Engineer: The target is protein TusB from Enterobacterales, possibly just one domain of it: MLHTLRHSPFQCDFSALLRMLGPDDDLLMLEDGVIAALSATESLRALQASGAALFALGDDLVARGLSRYIPVEIRLVDYNGFVALAVKNPQQMVW

The starting binder is a nanobody: QVQLVESGGGLVQAGASLRLSCAASGSLVNIRPLRIGWYRQAPGKQRELVAAINEEFGVTNYADSVKGRFTISRDRAKNMVYLQMNSLKPEDTAVYYCNFVVLHRGRFVDSWGQGTQVTVSS

Where do they meet?

Analyst: All structures here are computed, and every verdict on binding comes from a prediction about the interface, with nothing measured. Numbering runs sequentially along each chain, without an antibody scheme. The site centres on the target's R75, L76 and V77 strand, flanked by loops carrying S67 to I74 and D78, and by helical stretches around G58 and from N80 to L85. The binder's CDR2 lies against the strand and the surface around G58, CDR3 reaches from R75 to the N80 helix, and CDR1 sits near the strand.

Engineer: Take L103N, in CDR3, where the leucine rests against the target's N80 and A84. What happens?

Analyst: Predicted affinity decreases, and the binder has no reliable placement. There are no new contacts to interpret, but a polar amide probably covers this part of the helix less well than leucine.

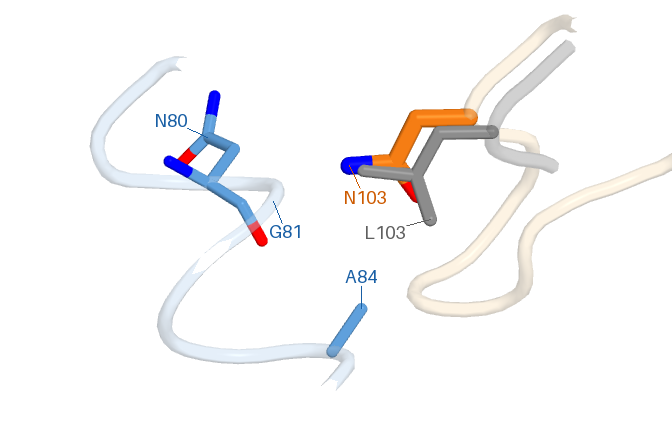
L103N beside the target's N80, G81 and A84, with the old side chain gray, the new one orange and target residues blue. Dashes in these pictures mark polar contacts in a single prediction; a bond that most other predictions lack is treated as absent in the text.

Engineer: What about L34Y? This CDR1 leucine only grazes the target's L76 and D78.

Analyst: Predicted affinity stays about level, so we keep the starting design. Tyrosine lies against the target's V77, D78 and G81, and hydrogen bonds to D78 and the G81 backbone. The binder's F108 loses A84, however, which may offset those gains.

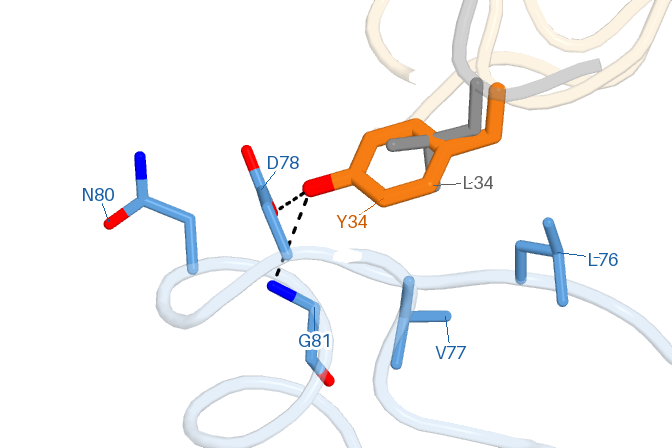
L34Y with the target's L76, V77, D78, N80 and G81.

Engineer: In CDR2, N54 leans on the target's L76. How does N54I fare?

Analyst: It brings a large decrease in predicted affinity, with no trustworthy pose. A hydrophobic residue might seem a natural partner for leucine, but isoleucine branches right beside the backbone, and that shape may fit poorly here.

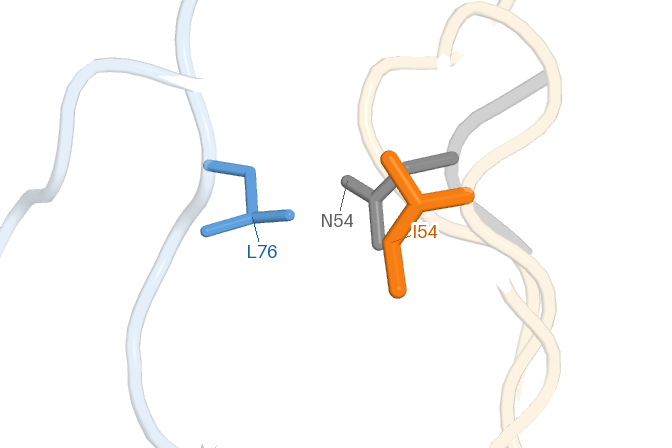
N54I next to the target's L76.

Engineer: And N54F+G106S? That changes the same asparagine against L76, plus a CDR3 glycine that just brushes the target's A84.

Analyst: Predicted affinity increases, making this the best design so far, and both mutations carry forward. F54 contacts the target's R75 as well as L76, while S106 still hardly reaches A84. The binder's D110 loses its salt bridge to R75. A flat ring could suit the leucine and the long arginine side chain, but this design alone cannot separate the two mutations.

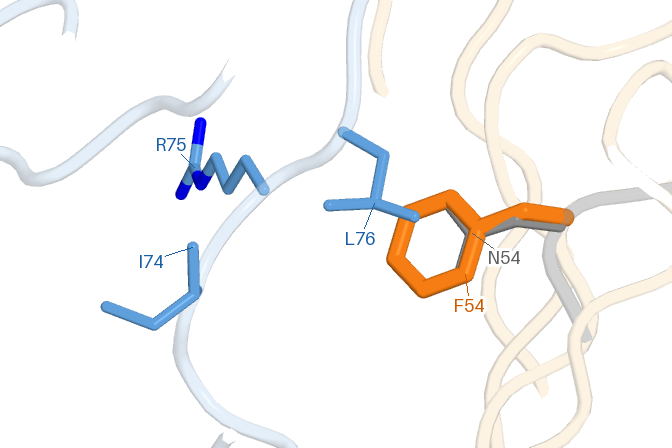
N54F with the target's I74, R75 and L76.

Engineer: From there, consider F57L. This CDR2 phenylalanine spans the target's G58, D59, L76, V77 and D78.

Analyst: Predicted affinity decreases sharply, and the pose becomes uncertain. Leucine remains hydrophobic, but is probably too small to bridge the helix and strand as the ring does.

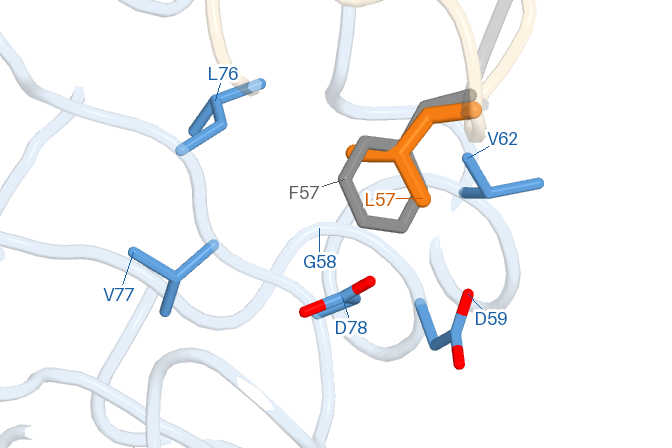
F57L with the target's G58, D59, V62, L76, V77 and D78.

Engineer: What does F54L+F57L do, changing both the ring on R75 and L76 and the ring between G58 and the strand?

Analyst: Again there is a large decrease in predicted affinity and no dependable placement. F57L does that by itself, so we learn little about leucine at 54, except that it fails to compensate.

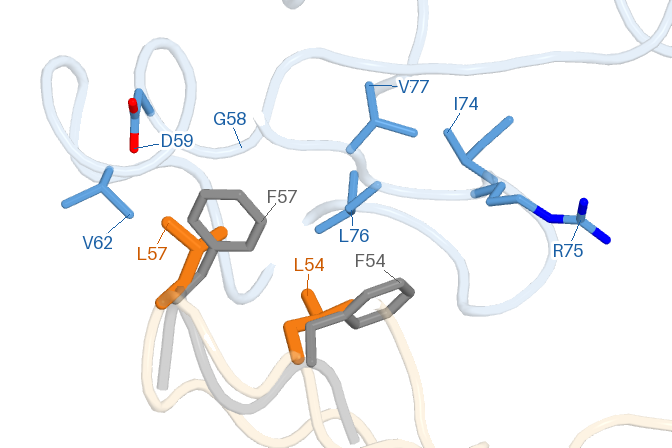
F54L+F57L with the target's G58, D59, V62, I74, R75, L76 and V77.

Engineer: How about F57I, at that same contact with the target's G58, D59 and L76 to D78?

Analyst: Predicted affinity decreases steeply here too, and the binding geometry is unresolved. With both leucine and isoleucine falling short, the position seems to need the ring's size or flatness as well as its hydrophobicity.

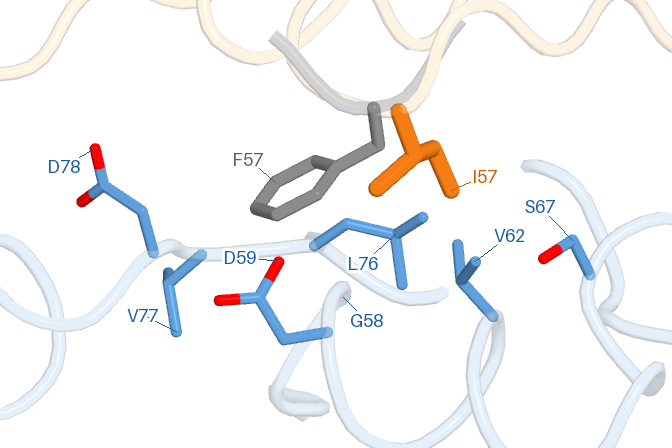
F57I with the target's G58, D59, V62, S67, L76, V77 and D78.

Engineer: S106G restores the original glycine, where serine scarcely touches the target's A84. What follows?

Analyst: Predicted affinity is essentially unchanged, and glycine makes the same marginal contact. Since this design differs from the start only by N54F, the earlier gain can be credited to the phenylalanine. The best design so far keeps S106.

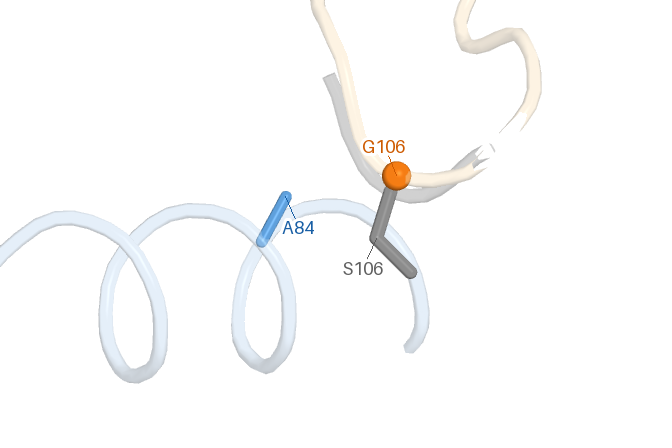
S106G near the target's A84.

Engineer: Back in CDR1, L34 is still only skimming the target's L76 and D78. What does L34W give?

Analyst: A large decrease in predicted affinity. Tryptophan lies along the target's R75, L76 and V77 and hydrogen bonds to the L76 backbone, but the binder's F108 loses V77 and L85. The bulky indole appears to gain its contacts at the expense of more valuable packing by CDR3.

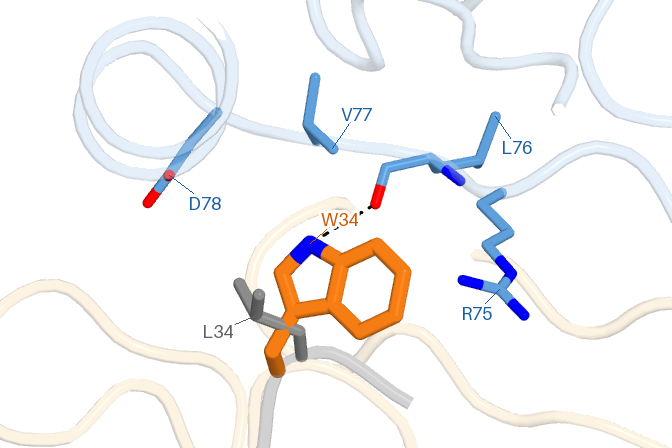
L34W with the target's R75, L76, V77 and D78.

Engineer: What about S106D, at the serine that lightly brushes the target's A84?

Analyst: Predicted affinity decreases. Aspartate only grazes the target's V83 and A84, so the contacts explain little. Putting a charge beside nonpolar side chains, with no partner for it, may be the cost.

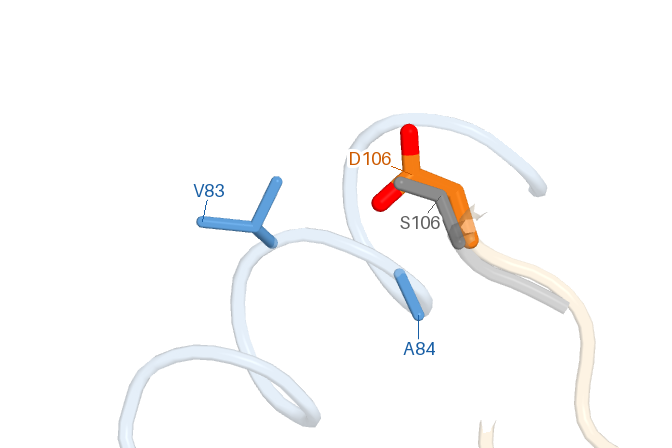
S106D near the target's V83 and A84.

Engineer: Now E56D+F108L. In CDR2, E56 sits against the target's D78, which shares its charge. In CDR3, F108 covers V77, G81, A84 and L85.

Analyst: For that pair, predicted affinity decreases greatly, and no convincing pose emerges. Aspartate keeps the negative charge on a shorter arm, while leucine offers less surface to a hydrophobic patch. Losing the ring is a plausible cause, but neither mutation is isolated.

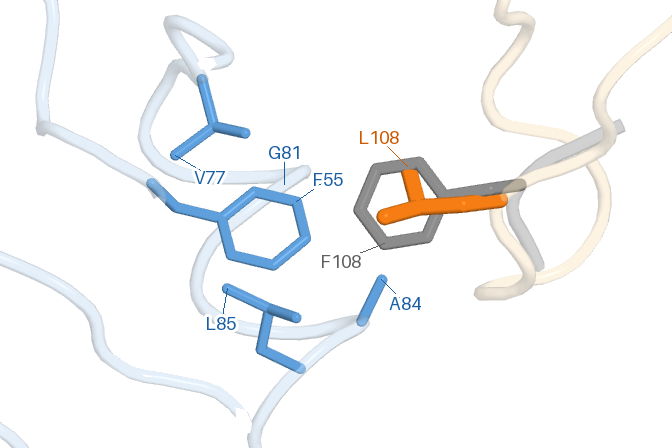
F108L with the target's F55, V77, G81, A84 and L85.

Engineer: The binder's V59, in CDR2, nestles against the target's S67 and L76. How does V59T do?

Analyst: The decrease in predicted affinity is large, and the placement is unreliable. Threonine has nearly valine's shape, with a hydroxyl replacing a methyl. That suggests polarity is the problem, perhaps because the hydroxyl would be buried near L76 without a good partner.

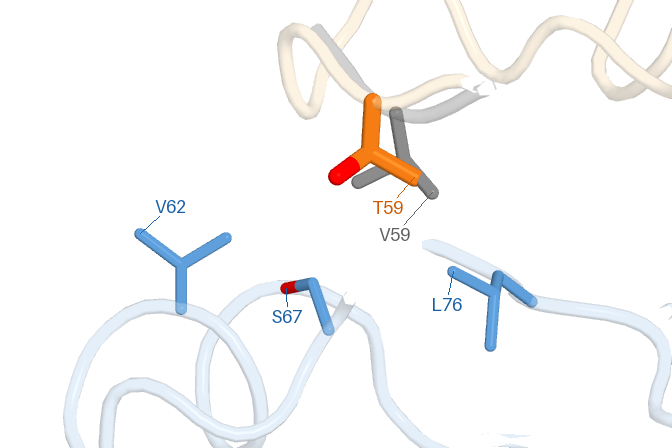
V59T with the target's V62, S67 and L76.

Engineer: R35 in CDR1 is close to another positive residue, the target's R75. What happens with R35K?

Analyst: Predicted affinity decreases by a wide margin. Lysine leaves a positive charge near R75 just as before, so the contacts don't account for it. Arginine's flat guanidinium group may help organise neighbouring binder residues, though that is conjecture.

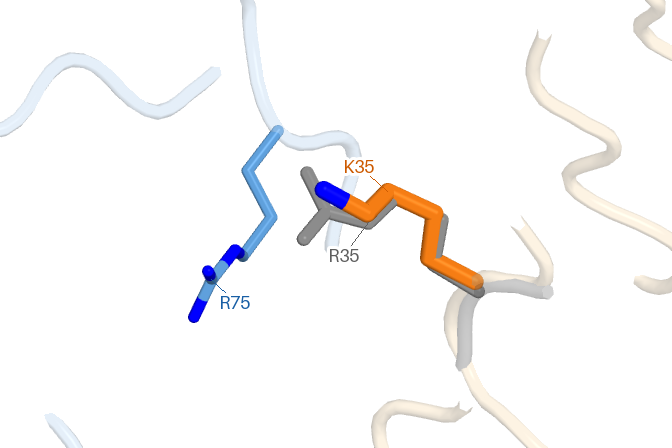
R35K near the target's R75.

Engineer: And E56Y+F57E? These replace the glutamate against the target's D78 and the ring across G58, D59 and the strand.

Analyst: Together they give a large decrease in predicted affinity, without a credible pose. Position 57 loses its ring and would carry a negative charge near the target's D59 and D78. That fits the other results at 57, although tyrosine's share is unknown.

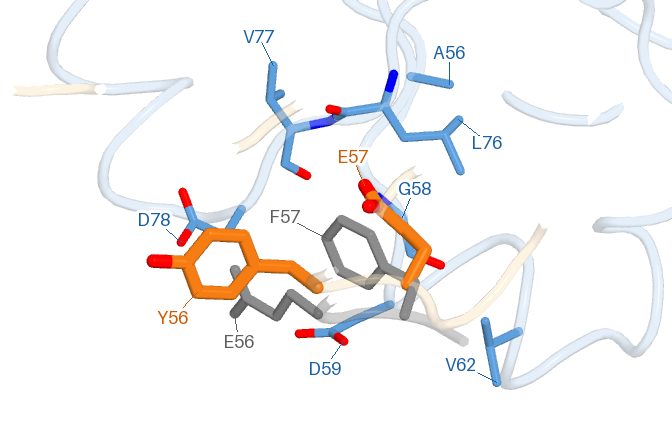
E56Y+F57E laid onto the earlier design's pose, with the target's A56, G58, D59, V62, L76, V77 and D78.

Engineer: What does L34N do, at the leucine with only a glancing touch on the target's L76 and D78?

Analyst: Predicted affinity increases, and L34N joins N54F+G106S in the best design so far. Asparagine hydrogen bonds to the target's L76 backbone, and the binder's V101 regains a contact with R75 that it had at the start. Tryptophan bonds to that backbone too, so the advantage probably lies in doing so with a small side chain that leaves F108 in place.

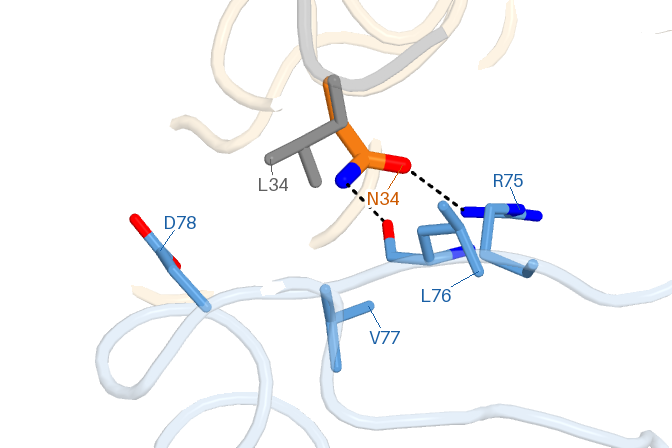
L34N with the target's R75, L76, V77 and D78.

Engineer: On that design, how does E56Q fare? The glutamate still presses against the target's negatively charged D78.

Analyst: Predicted affinity holds about steady, so E56 stays. Glutamine keeps the contact, removes the like charge and hydrogen bonds to D78. That looks favorable, and the contacts don't say why it gains nothing. Water may already soften the repulsion.

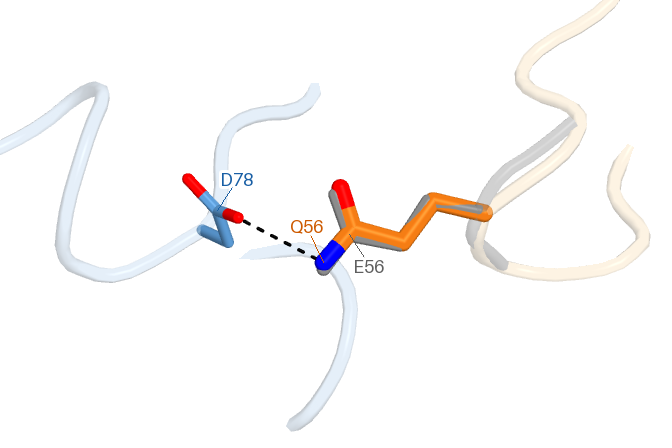
E56Q beside the target's D78.

Engineer: What about F54Q, where the ring lies on the target's R75 and L76?

Analyst: Predicted affinity decreases heavily. Glutamine still touches L76 and hydrogen bonds to its backbone, and the binder's N61 bonds to the target's I70 backbone. But position 54 gives up R75, the binder's F57 loses D59, and its V59 loses S67. The hydrogen bonds apparently cannot replace the packing lost across CDR2.

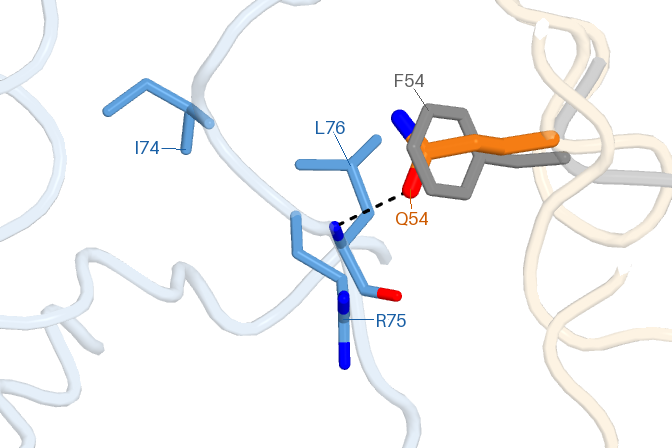
F54Q with the target's I74, R75 and L76.

Engineer: And S106M? In the best design so far, the serine just skirts the target's V83 and A84.

Analyst: There is no clear change in predicted affinity, and serine remains. Methionine settles against V83 and A84, while the binder's F108 loses A84, so one contact may simply be traded for another.

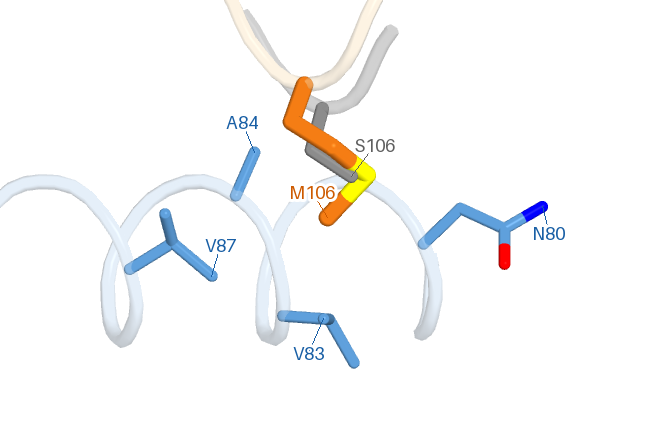
S106M with the target's N80, V83, A84 and V87.

Engineer: Which design is best overall?

Analyst: L34N+N54F+G106S, with a confidently modelled interface and a large increase in predicted affinity over the start. Its sequence is: QVQLVESGGGLVQAGASLRLSCAASGSLVNIRPNRIGWYRQAPGKQRELVAAIFEEFGVTNYADSVKGRFTISRDRAKNMVYLQMNSLKPEDTAVYYCNFVVLHRSRFVDSWGQGTQVTVSS

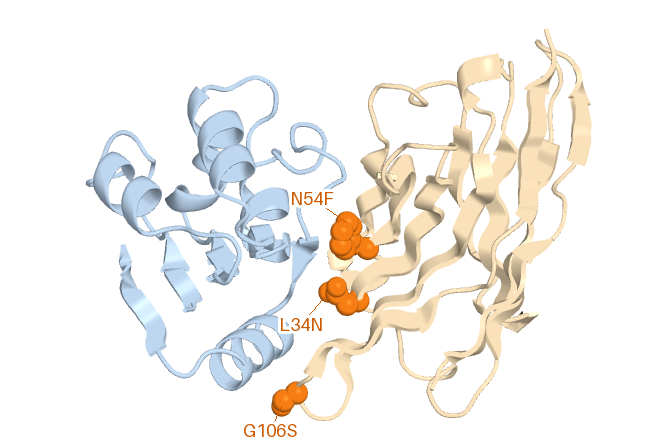
The final complex, with the target pale blue, the binder pale orange and side chains that differ from the start as orange spheres.

Engineer: What does this target want from a binder?

Analyst: The predictions favor close packing around the target's R75 to V77 strand. In CDR2, that means phenylalanine at 54 against R75 and L76, phenylalanine at 57 reaching across to G58 and D59, and nonpolar valine at 59. In CDR1, they favor a small polar residue, asparagine, at 34 to bond with the L76 backbone, and arginine over lysine at 35. In CDR3, leucine suits 103 beside the target's N80, and F108 looks worth preserving on V77 and the helix, though it is never changed alone.

There is some freedom at binder position 56, which accepts glutamate or glutamine, and at 106, which accepts glycine, serine or methionine. The predictions argue against replacing the ring at 57, isoleucine or glutamine at 54, the polar swaps at 59 and 103, tryptophan at 34 and aspartate at 106. Extra contacts or hydrogen bonds tend not to raise predicted affinity when they cost existing packing.